Designing a minibinder against a Cthe-2314-like HEPN domain-containing protein

The target is a Cthe-2314-like HEPN domain-containing protein from Pseudomonadota.

Target sequence: MSNNKTPIIYDFDPRNLPAEYLHAIGLVTAACAQTESVLQDLIGALLEIDNAKTIALTTHMSFPLKNDILRTLAEIEAPDIKELDKLDELLDAVKQALDKRNTIVHNAFAIHPDTREVFSLRAKARGSLQYDLKKIPVQEIEHDAATIYQAGVDIMSFMISRGLSPQLRTTPLRGSVKRGVKARKERNDT

Starting binder: MTEEEIEERREMLAVLLRWKSKLENVLRVFEANPGASPEVIEKVEGKLRRIEDEIAQVEAELAS

Predicted starting complex, target first:
């Protein structure tokens, strides 16, 4: 009978991941690229610049920077408080979705040597650096990819329905300022 | 002006000053970015000028 104190030596070779895990991770990567592209399009639409200038401007921007720029431009340009709140909700969903991508793509996968179950390796800082293994079913990765994709689709749908395409949009500034005053009051009341 | 109208103008000024500060930050980010073309910089500068003009107008209304 084996000694139950024998240490478990996990397999970290990604070539040994089951094909369905590699496929799901690929879906996450592809969904993130598409959602990032939609964020670029939204920046270009709000700045009223063409696609080439948008790509040149945004291609090396982090998501936090894109998010800050988007929220600033939207607050100034959004037609009313419901539109601003909707866009804020959509950007929050993108942030949450990209946080899931970071967990999946930036943590190593460990494969149990006997059961072949797949775990995600997390580093924890609790006064010292520690590692934790969380079992991760492939369905969780697939669901995360779908969530990431849907967050991008929801932004694209918002853009189309509100006319936030590359067309020139102008709002009288005095009206936008009054909307901004009203939006701040309504948020404080919530 | 009535007291209500004065308070409205002060609230508008607060919003405009906040927007000016945020756009100034965006402009600094774009100016440091080699991918930001002169047209892109001008788009932000144009938005900033509109806000500055409105600040001046609201300030004039409060001063009269």
């Amino acid at each position: 009978m084996s000694n139950n104190k024998t240490p478990i030596i996990y397999d970290f070779d990604p070539r040994n991941l089951p094909a369905e895990y590699l496929h799901a991770i690929g879906l996450v990567t592809a969904a993130c690229a598409q959602t990032e592209s939609v964020l670029q399009d939204l920046i270009g639409a709000l700045l009223e610049i063409d696609n080439a200038k948008t790509i040149a401007l945004t291609t090396h921007m982090s998501f936090p920077l894109k998010n800050d720029i988007l929220r600033t431009l939207a607050e100034i340009e959004a037609p009313d408080i419901k539109e601003l709140d909707k866009l804020d909700e959509l950007l929050d969903a993108v942030k949450q979705a990209l946080d899931k991508r970071n967990t999946i793509v930036h943590n190593a996968f460990a494969i149990h040597p006997d059961t072949r179950e797949v775990f995600s390796l997390r580093a924890k800082a609790r006064g010292s650096l520690q590692y934790d293994l969380k079992k991760i079913p492939v369905q969780e990765i697939e669901h995360d990819a779908a969530t990431i994709y849907q967050a991008g689709v929801d932004i694209m749908s918002f853009m189309i329905s509100r006319g936030l395409s590359p067309q020139l949009r102008t709002t009288p500034l005095r009206g936008s300022v009054k909307r901004g005053v009203k939006a701040r009051k309504e948020r404080n009341d919530t | 002006m009535t007291e209500e109208e004065i308070e409205e103008r002060r609230e508008m000024l607060a919003v405009l000053l906040r927007w000016k500060s945020k756009l100034e930050n965006v402009l600094r980010v774009f100016e440091a970015n080699p991918g930001a073309s002169p047209e892109v910089i001008e788009k932000v500068e144009g938005k900033l000028r509109r806000i500055e003009d409105e600040i001046a107008q609201v300030e004039a209304e409060l001063a009269s």

All structures and binding outcomes here are predictions from a modelled interface, not measurements.

1. What do the mutations K47Y and E54Q do? In the binder's second helix, K47 touches target L73 and forms a salt bridge with E77, while E54 touches target L173 and pairs with R174. Prediction: The complex is greatly destabilized, and the model cannot place the binder reliably. Removing both salt bridges may be responsible. The starting design remains the running best.

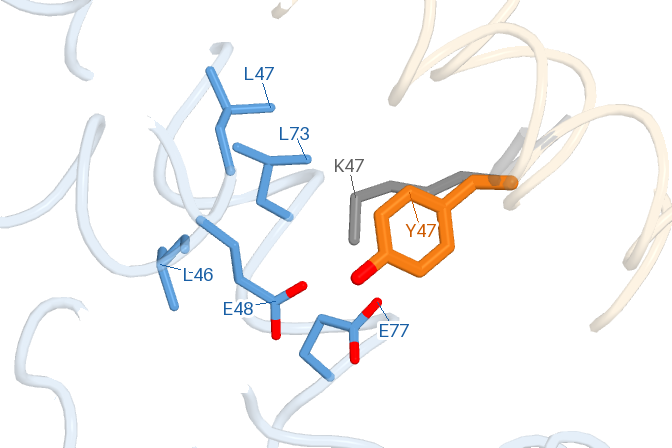
K47Y near target L73 and E77, with the old side chain gray, the new one orange and target residues blue. Here and below, any dashes link polar atoms that lie close in one sampled model; the text goes by what most predictions agree on, which may be fewer bonds.

2. How do R18G and K43F fare? Binder R18, in the first helix, pairs with target E75; binder K43, in the second, lies against target E48 and I49. Prediction: Binding is expected to diminish, and both are dropped. G18 has no stable partner, F43 meets target L47 and E48, and binder V40 and K47 lose packing. Glycine may also loosen the helix.

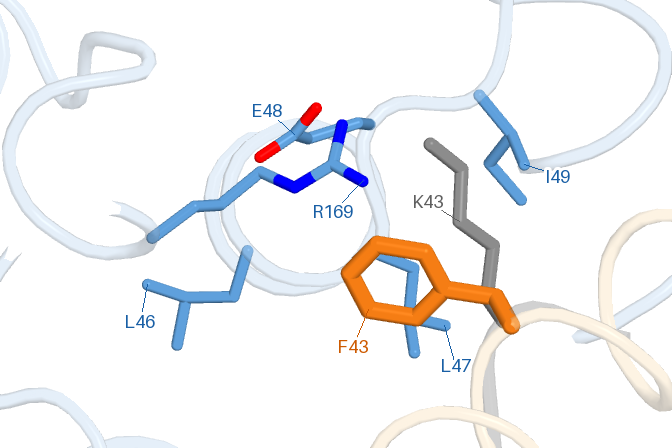
K43F near target L47, E48 and I49.

3. What follows from V29T, at a first-helix valine resting on target L65? Prediction: The modelled interface improves, and this becomes the running best. Threonine keeps valine's branched shape and the L65 contact while adding a hydroxyl. Elsewhere, binder E54 leaves target L173. These contacts do not explain the gain.

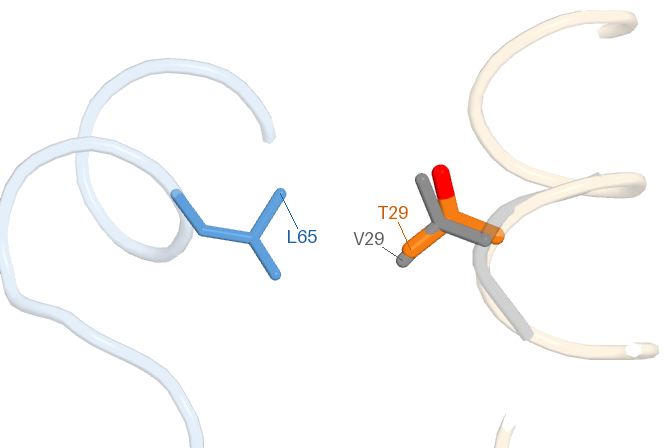
V29T beside target L65.

4. What about L23T, where the binder's first helix meets target I76? Prediction: The design is far less likely to bind, by the model, and has no dependable placement. Threonine is probably too polar for this hydrophobic contact, so L23 stays.

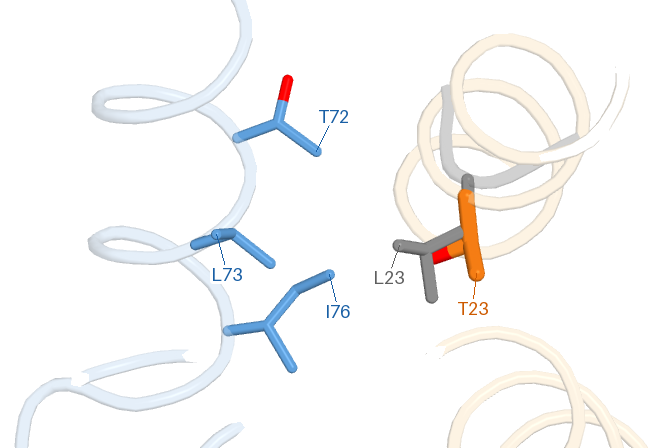
L23T, overlaid on the earlier pose, near target T72, L73 and I76.

5. How does I51V affect the complex? This second-helix isoleucine touches target I76 and L173. Prediction: The modelled interface deteriorates sharply, leaving the binder's position uncertain, and I51 stays. Lost packing may matter in this particular design, but the contacts do not explain so large an effect from one methyl group.

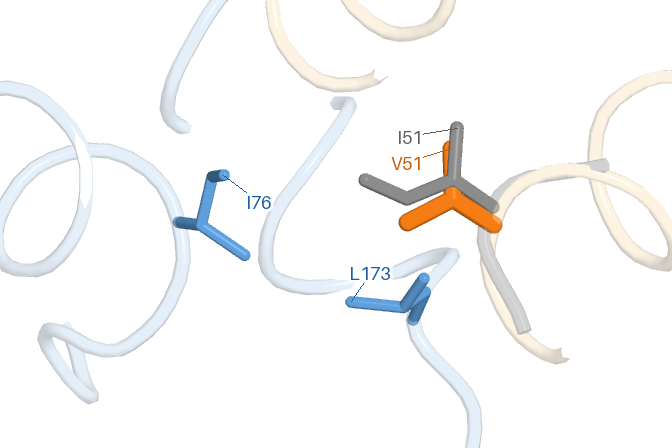
I51V, overlaid on the earlier pose, near target I76 and L173.

6. What happens with W19M and E54Y? In the first helix, W19 hydrogen-bonds to target E75 and lies against E75, I76 and V177; binder E54 pairs with target R174. Prediction: The design is expected to bind more tightly and becomes the running best. M19 still touches target E75 and I76, while Y54 has no consistent partner at this stage. New salt bridges join binder K43 and R50 to target E48 and E77, respectively. The slimmer methionine may let the helices settle differently, though neither mutation is tested alone.

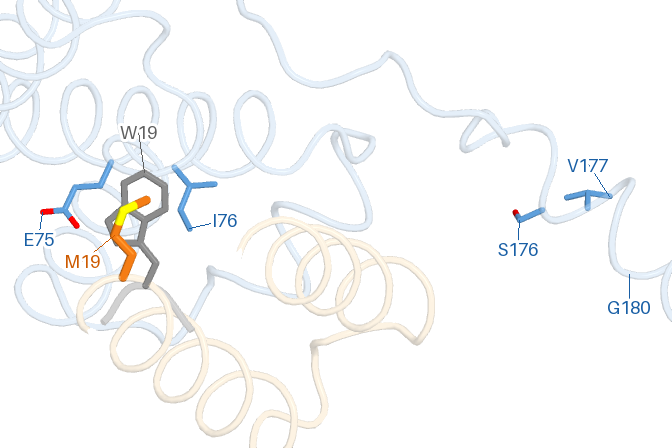
W19M near target E75, I76 and V177.

7. What do F30M and V40M change? First-helix F30 sits among target L47, L57, M61 and I69, and second-helix V40 touches target I49 and L57. Prediction: The complex is strongly destabilized, with no trustworthy arrangement, and both are discarded. Flexible methionines may fill this hydrophobic patch less well than a ring and a compact valine.

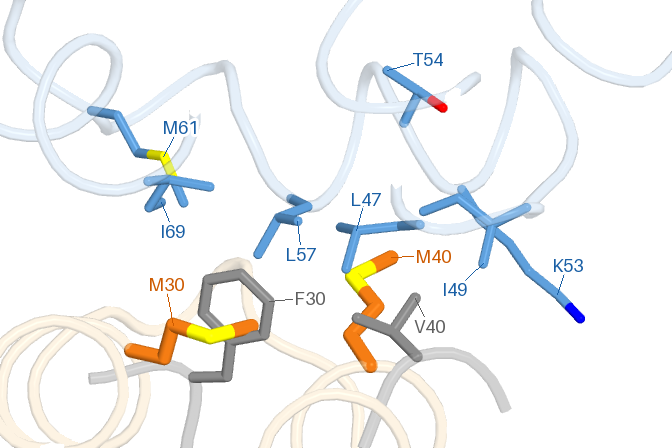
F30M and V40M near target L47, I49, L57, M61 and I69.

8. How does the binder respond to K22F and E39T? First-helix K22 touches target T72 and pairs with E75; second-helix E39 pairs with target K53 but lies near the like-charged D50. Prediction: Modelled binding diminishes greatly, no clear pose emerges, and neither mutation is kept. Losing the salt bridges probably outweighs any relief from repulsion.

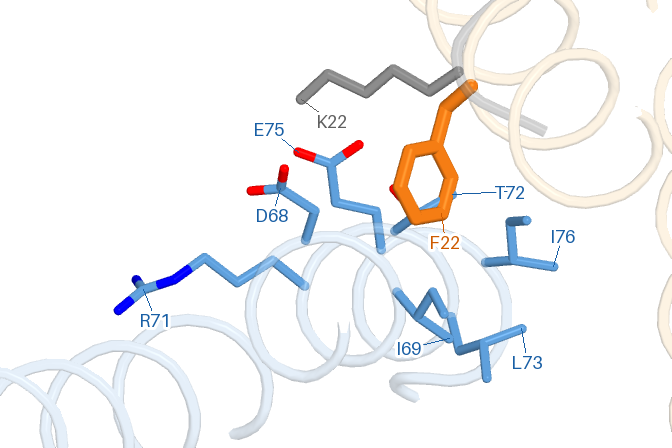
K22F, overlaid on the earlier pose, near target T72 and E75.

9. What comes of F30L with I51V? Binder F30 occupies its hydrophobic patch, and I51 now touches target I76. Prediction: The design is expected to bind far more weakly and is set aside. L30 only grazes target L57, M61 and I69, V51 makes no lasting contact, and binder R18 loses its bridge to target E75. Leucine may be too small to replace the ring, although the two effects are not separated.

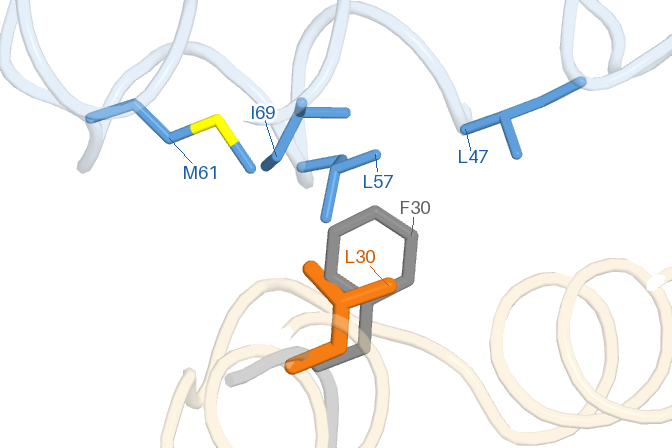
F30L among target L47, L57, M61 and I69.

10. What do G35N and S37D do in the loop between the binder's helices? G35 skims target K53, A56 and L57, and S37 rests on target K53. Prediction: Modelled binding is essentially unchanged, so the running best stands. N35 meets target A56, and D37 adds a salt bridge to target K53. Competition from water may make these contacts worth little.

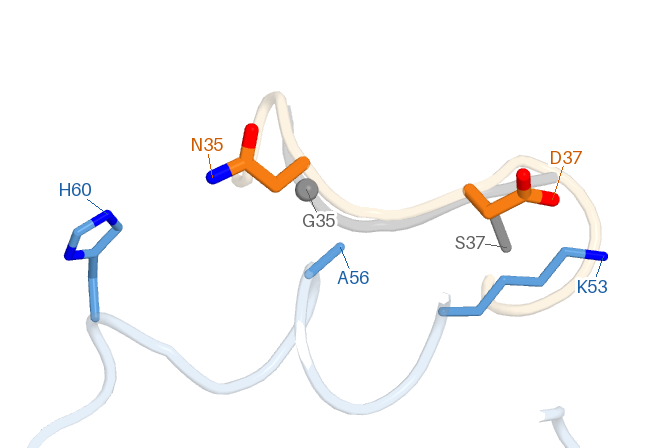
G35N and S37D near target K53, A56 and H60, with the old binder overlaid on the new pose.

11. How do R18L and K47R fare? Binder R18 pairs with target E75. Binder K47 hydrogen-bonds to the backbone of target L46, lies along L47 and L73, and pairs with E77. Prediction: Binding is much less likely, by the model, which finds no convincing placement; both are dropped. Arginine keeps the charge, but its broad tip may not fit where lysine does. Leucine at position 18 also cannot form a salt bridge.

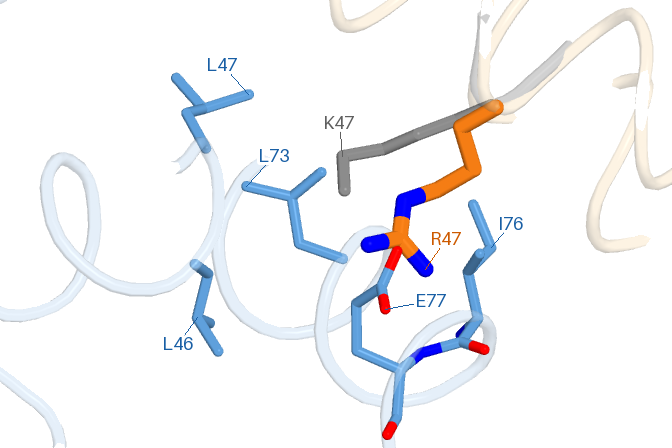
K47R, overlaid on the earlier pose, near target L46, L73 and E77.

12. What about V26H and K43Y? First-helix V26 touches target T72, while K43 lies against target E48 and I49 and pairs with E48. Prediction: The modelled interface deteriorates severely and the pose is unresolved, so neither is kept. Histidine may crowd a site suited to valine, and tyrosine gives up the charge facing E48.

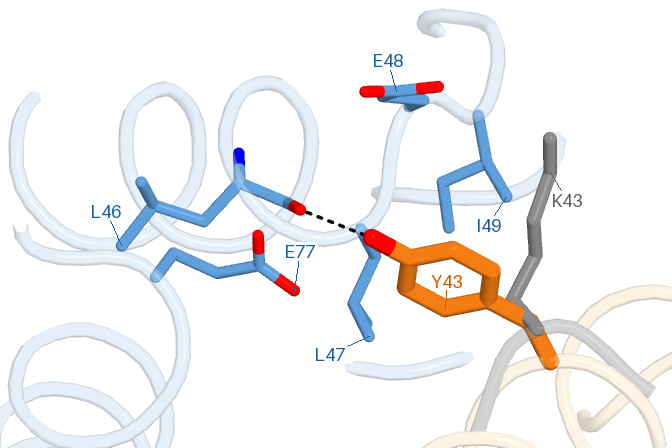
K43Y near target E48 and I49.

13. What results from R18E and L23V? Binder R18 pairs with target E75, and binder L23 touches target I76. Prediction: The complex is about as stable as before, and the running best stands. E18 pairs with target R184 instead, and V23 retains the I76 contact. Binder E11, M12 and V15 gain packing on target V181, V177 and G180, respectively, while binder M19 leaves I76. Gains and losses may cancel.

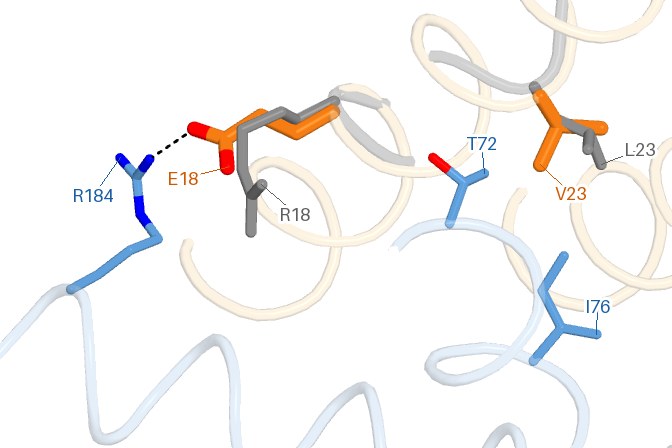
L23V and R18E near target T72, I76 and R184, with the old binder overlaid on the new pose.

14. What if R18E comes with I51V? The old residues again pair with target E75 and touch target I76, respectively. Prediction: The combination is expected to boost binding and becomes the running best. E18 bridges to target R184, V51 only brushes target I76 and L173, and binder K47 gains contact with I76. The new charge pairing plausibly helps, though its effect is not isolated. Compared with steps 5 and 9, this suggests that the effect of V51 depends on the surrounding sequence.

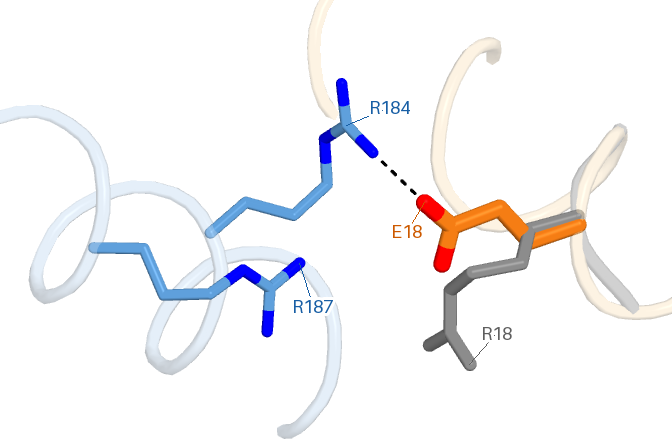
R18E near target R184 and R187, with the old binder overlaid on the new pose.

15. What happens when M19W and V51I restore two starting residues? Binder M19 touches target E75 and I76, and V51 lies just within reach of target I76 and L173. Prediction: The complex is greatly destabilized, and both are rejected. W19 additionally reaches target S176 and V177, and I51 meets target L173. However, binder E18 now sits near the like-charged target E75, and binder K43 loses its bridge to target E48. The added bulk may shift the binder into a poorer charge match.

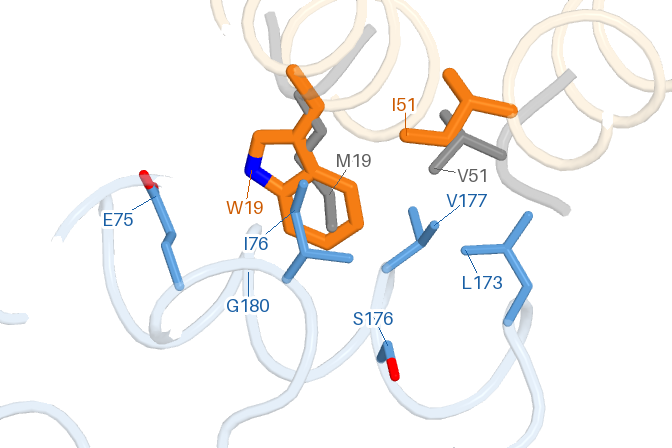
M19W and V51I near target E75, I76, L173 and V177.

16. How do F30W and V51K fare? Binder F30 contacts target L47, L57, M61 and I69, while V51 lightly touches target I76 and L173. Prediction: The design is expected to bind much more weakly, has no reliable pose and is discarded. Tryptophan may overfill the patch, and lysine brings a charge toward hydrophobic residues; either could be responsible.

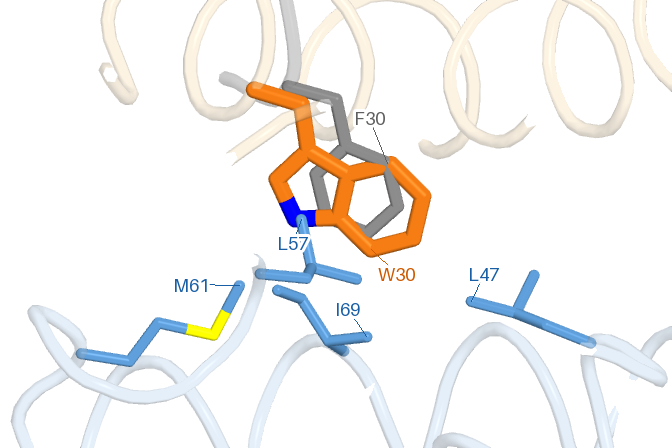
F30W among target L47, L57, M61 and I69.

The overall best design comes from step 14 and carries R18E, W19M, V29T, I51V and E54Y. It is predicted to bind far more tightly than the start, with a confidently modelled interface.

Final binder: MTEEEIEERREMLAVLLEMKSKLENVLRTFEANPGASPEVIEKVEGKLRRVEDYIAQVEAELAS

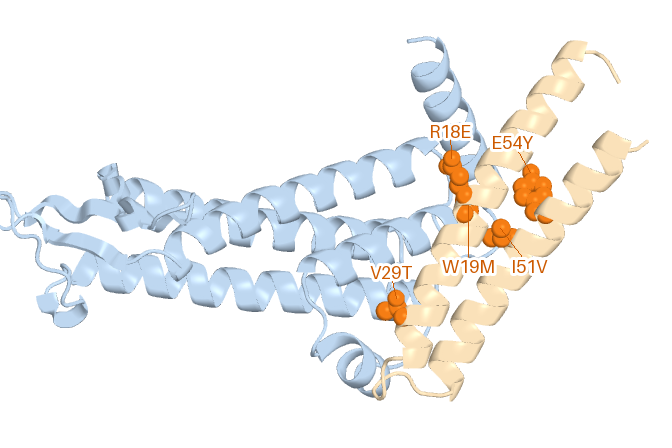
The final complex, with the target pale blue, the binder pale orange and side chains that differ from the start as orange spheres.

The predictions favor closely fitted hydrophobic side chains flanked by complementary charges. Binder F30 sits among target L47, L57, M61 and I69, with binder V26 and V40 packing nearby and T29 on target L65. Against target I76, position 23 appears to need a nonpolar residue: leucine serves, and valine is tolerated alongside R18E. M19 and V51 are favored together in the final design. There, binder M12, V15, L16 and Y54 gather around target V177, with Y54 also reaching target L173 and R174.

The favored charges are positive at binder K22, K43, K47 and R50, facing the target's acidic E75, E48 and E77, and negative at binder E18 and E39, facing target R184 and K53.

The predictions argue against threonine at 23. They also disfavor replacing F30 or K47 and putting aromatic rings at 22, 26 or 43, though that evidence comes from paired mutations. Extra contact alone is no guarantee of better predicted binding, especially when added bulk disturbs the surrounding salt bridges.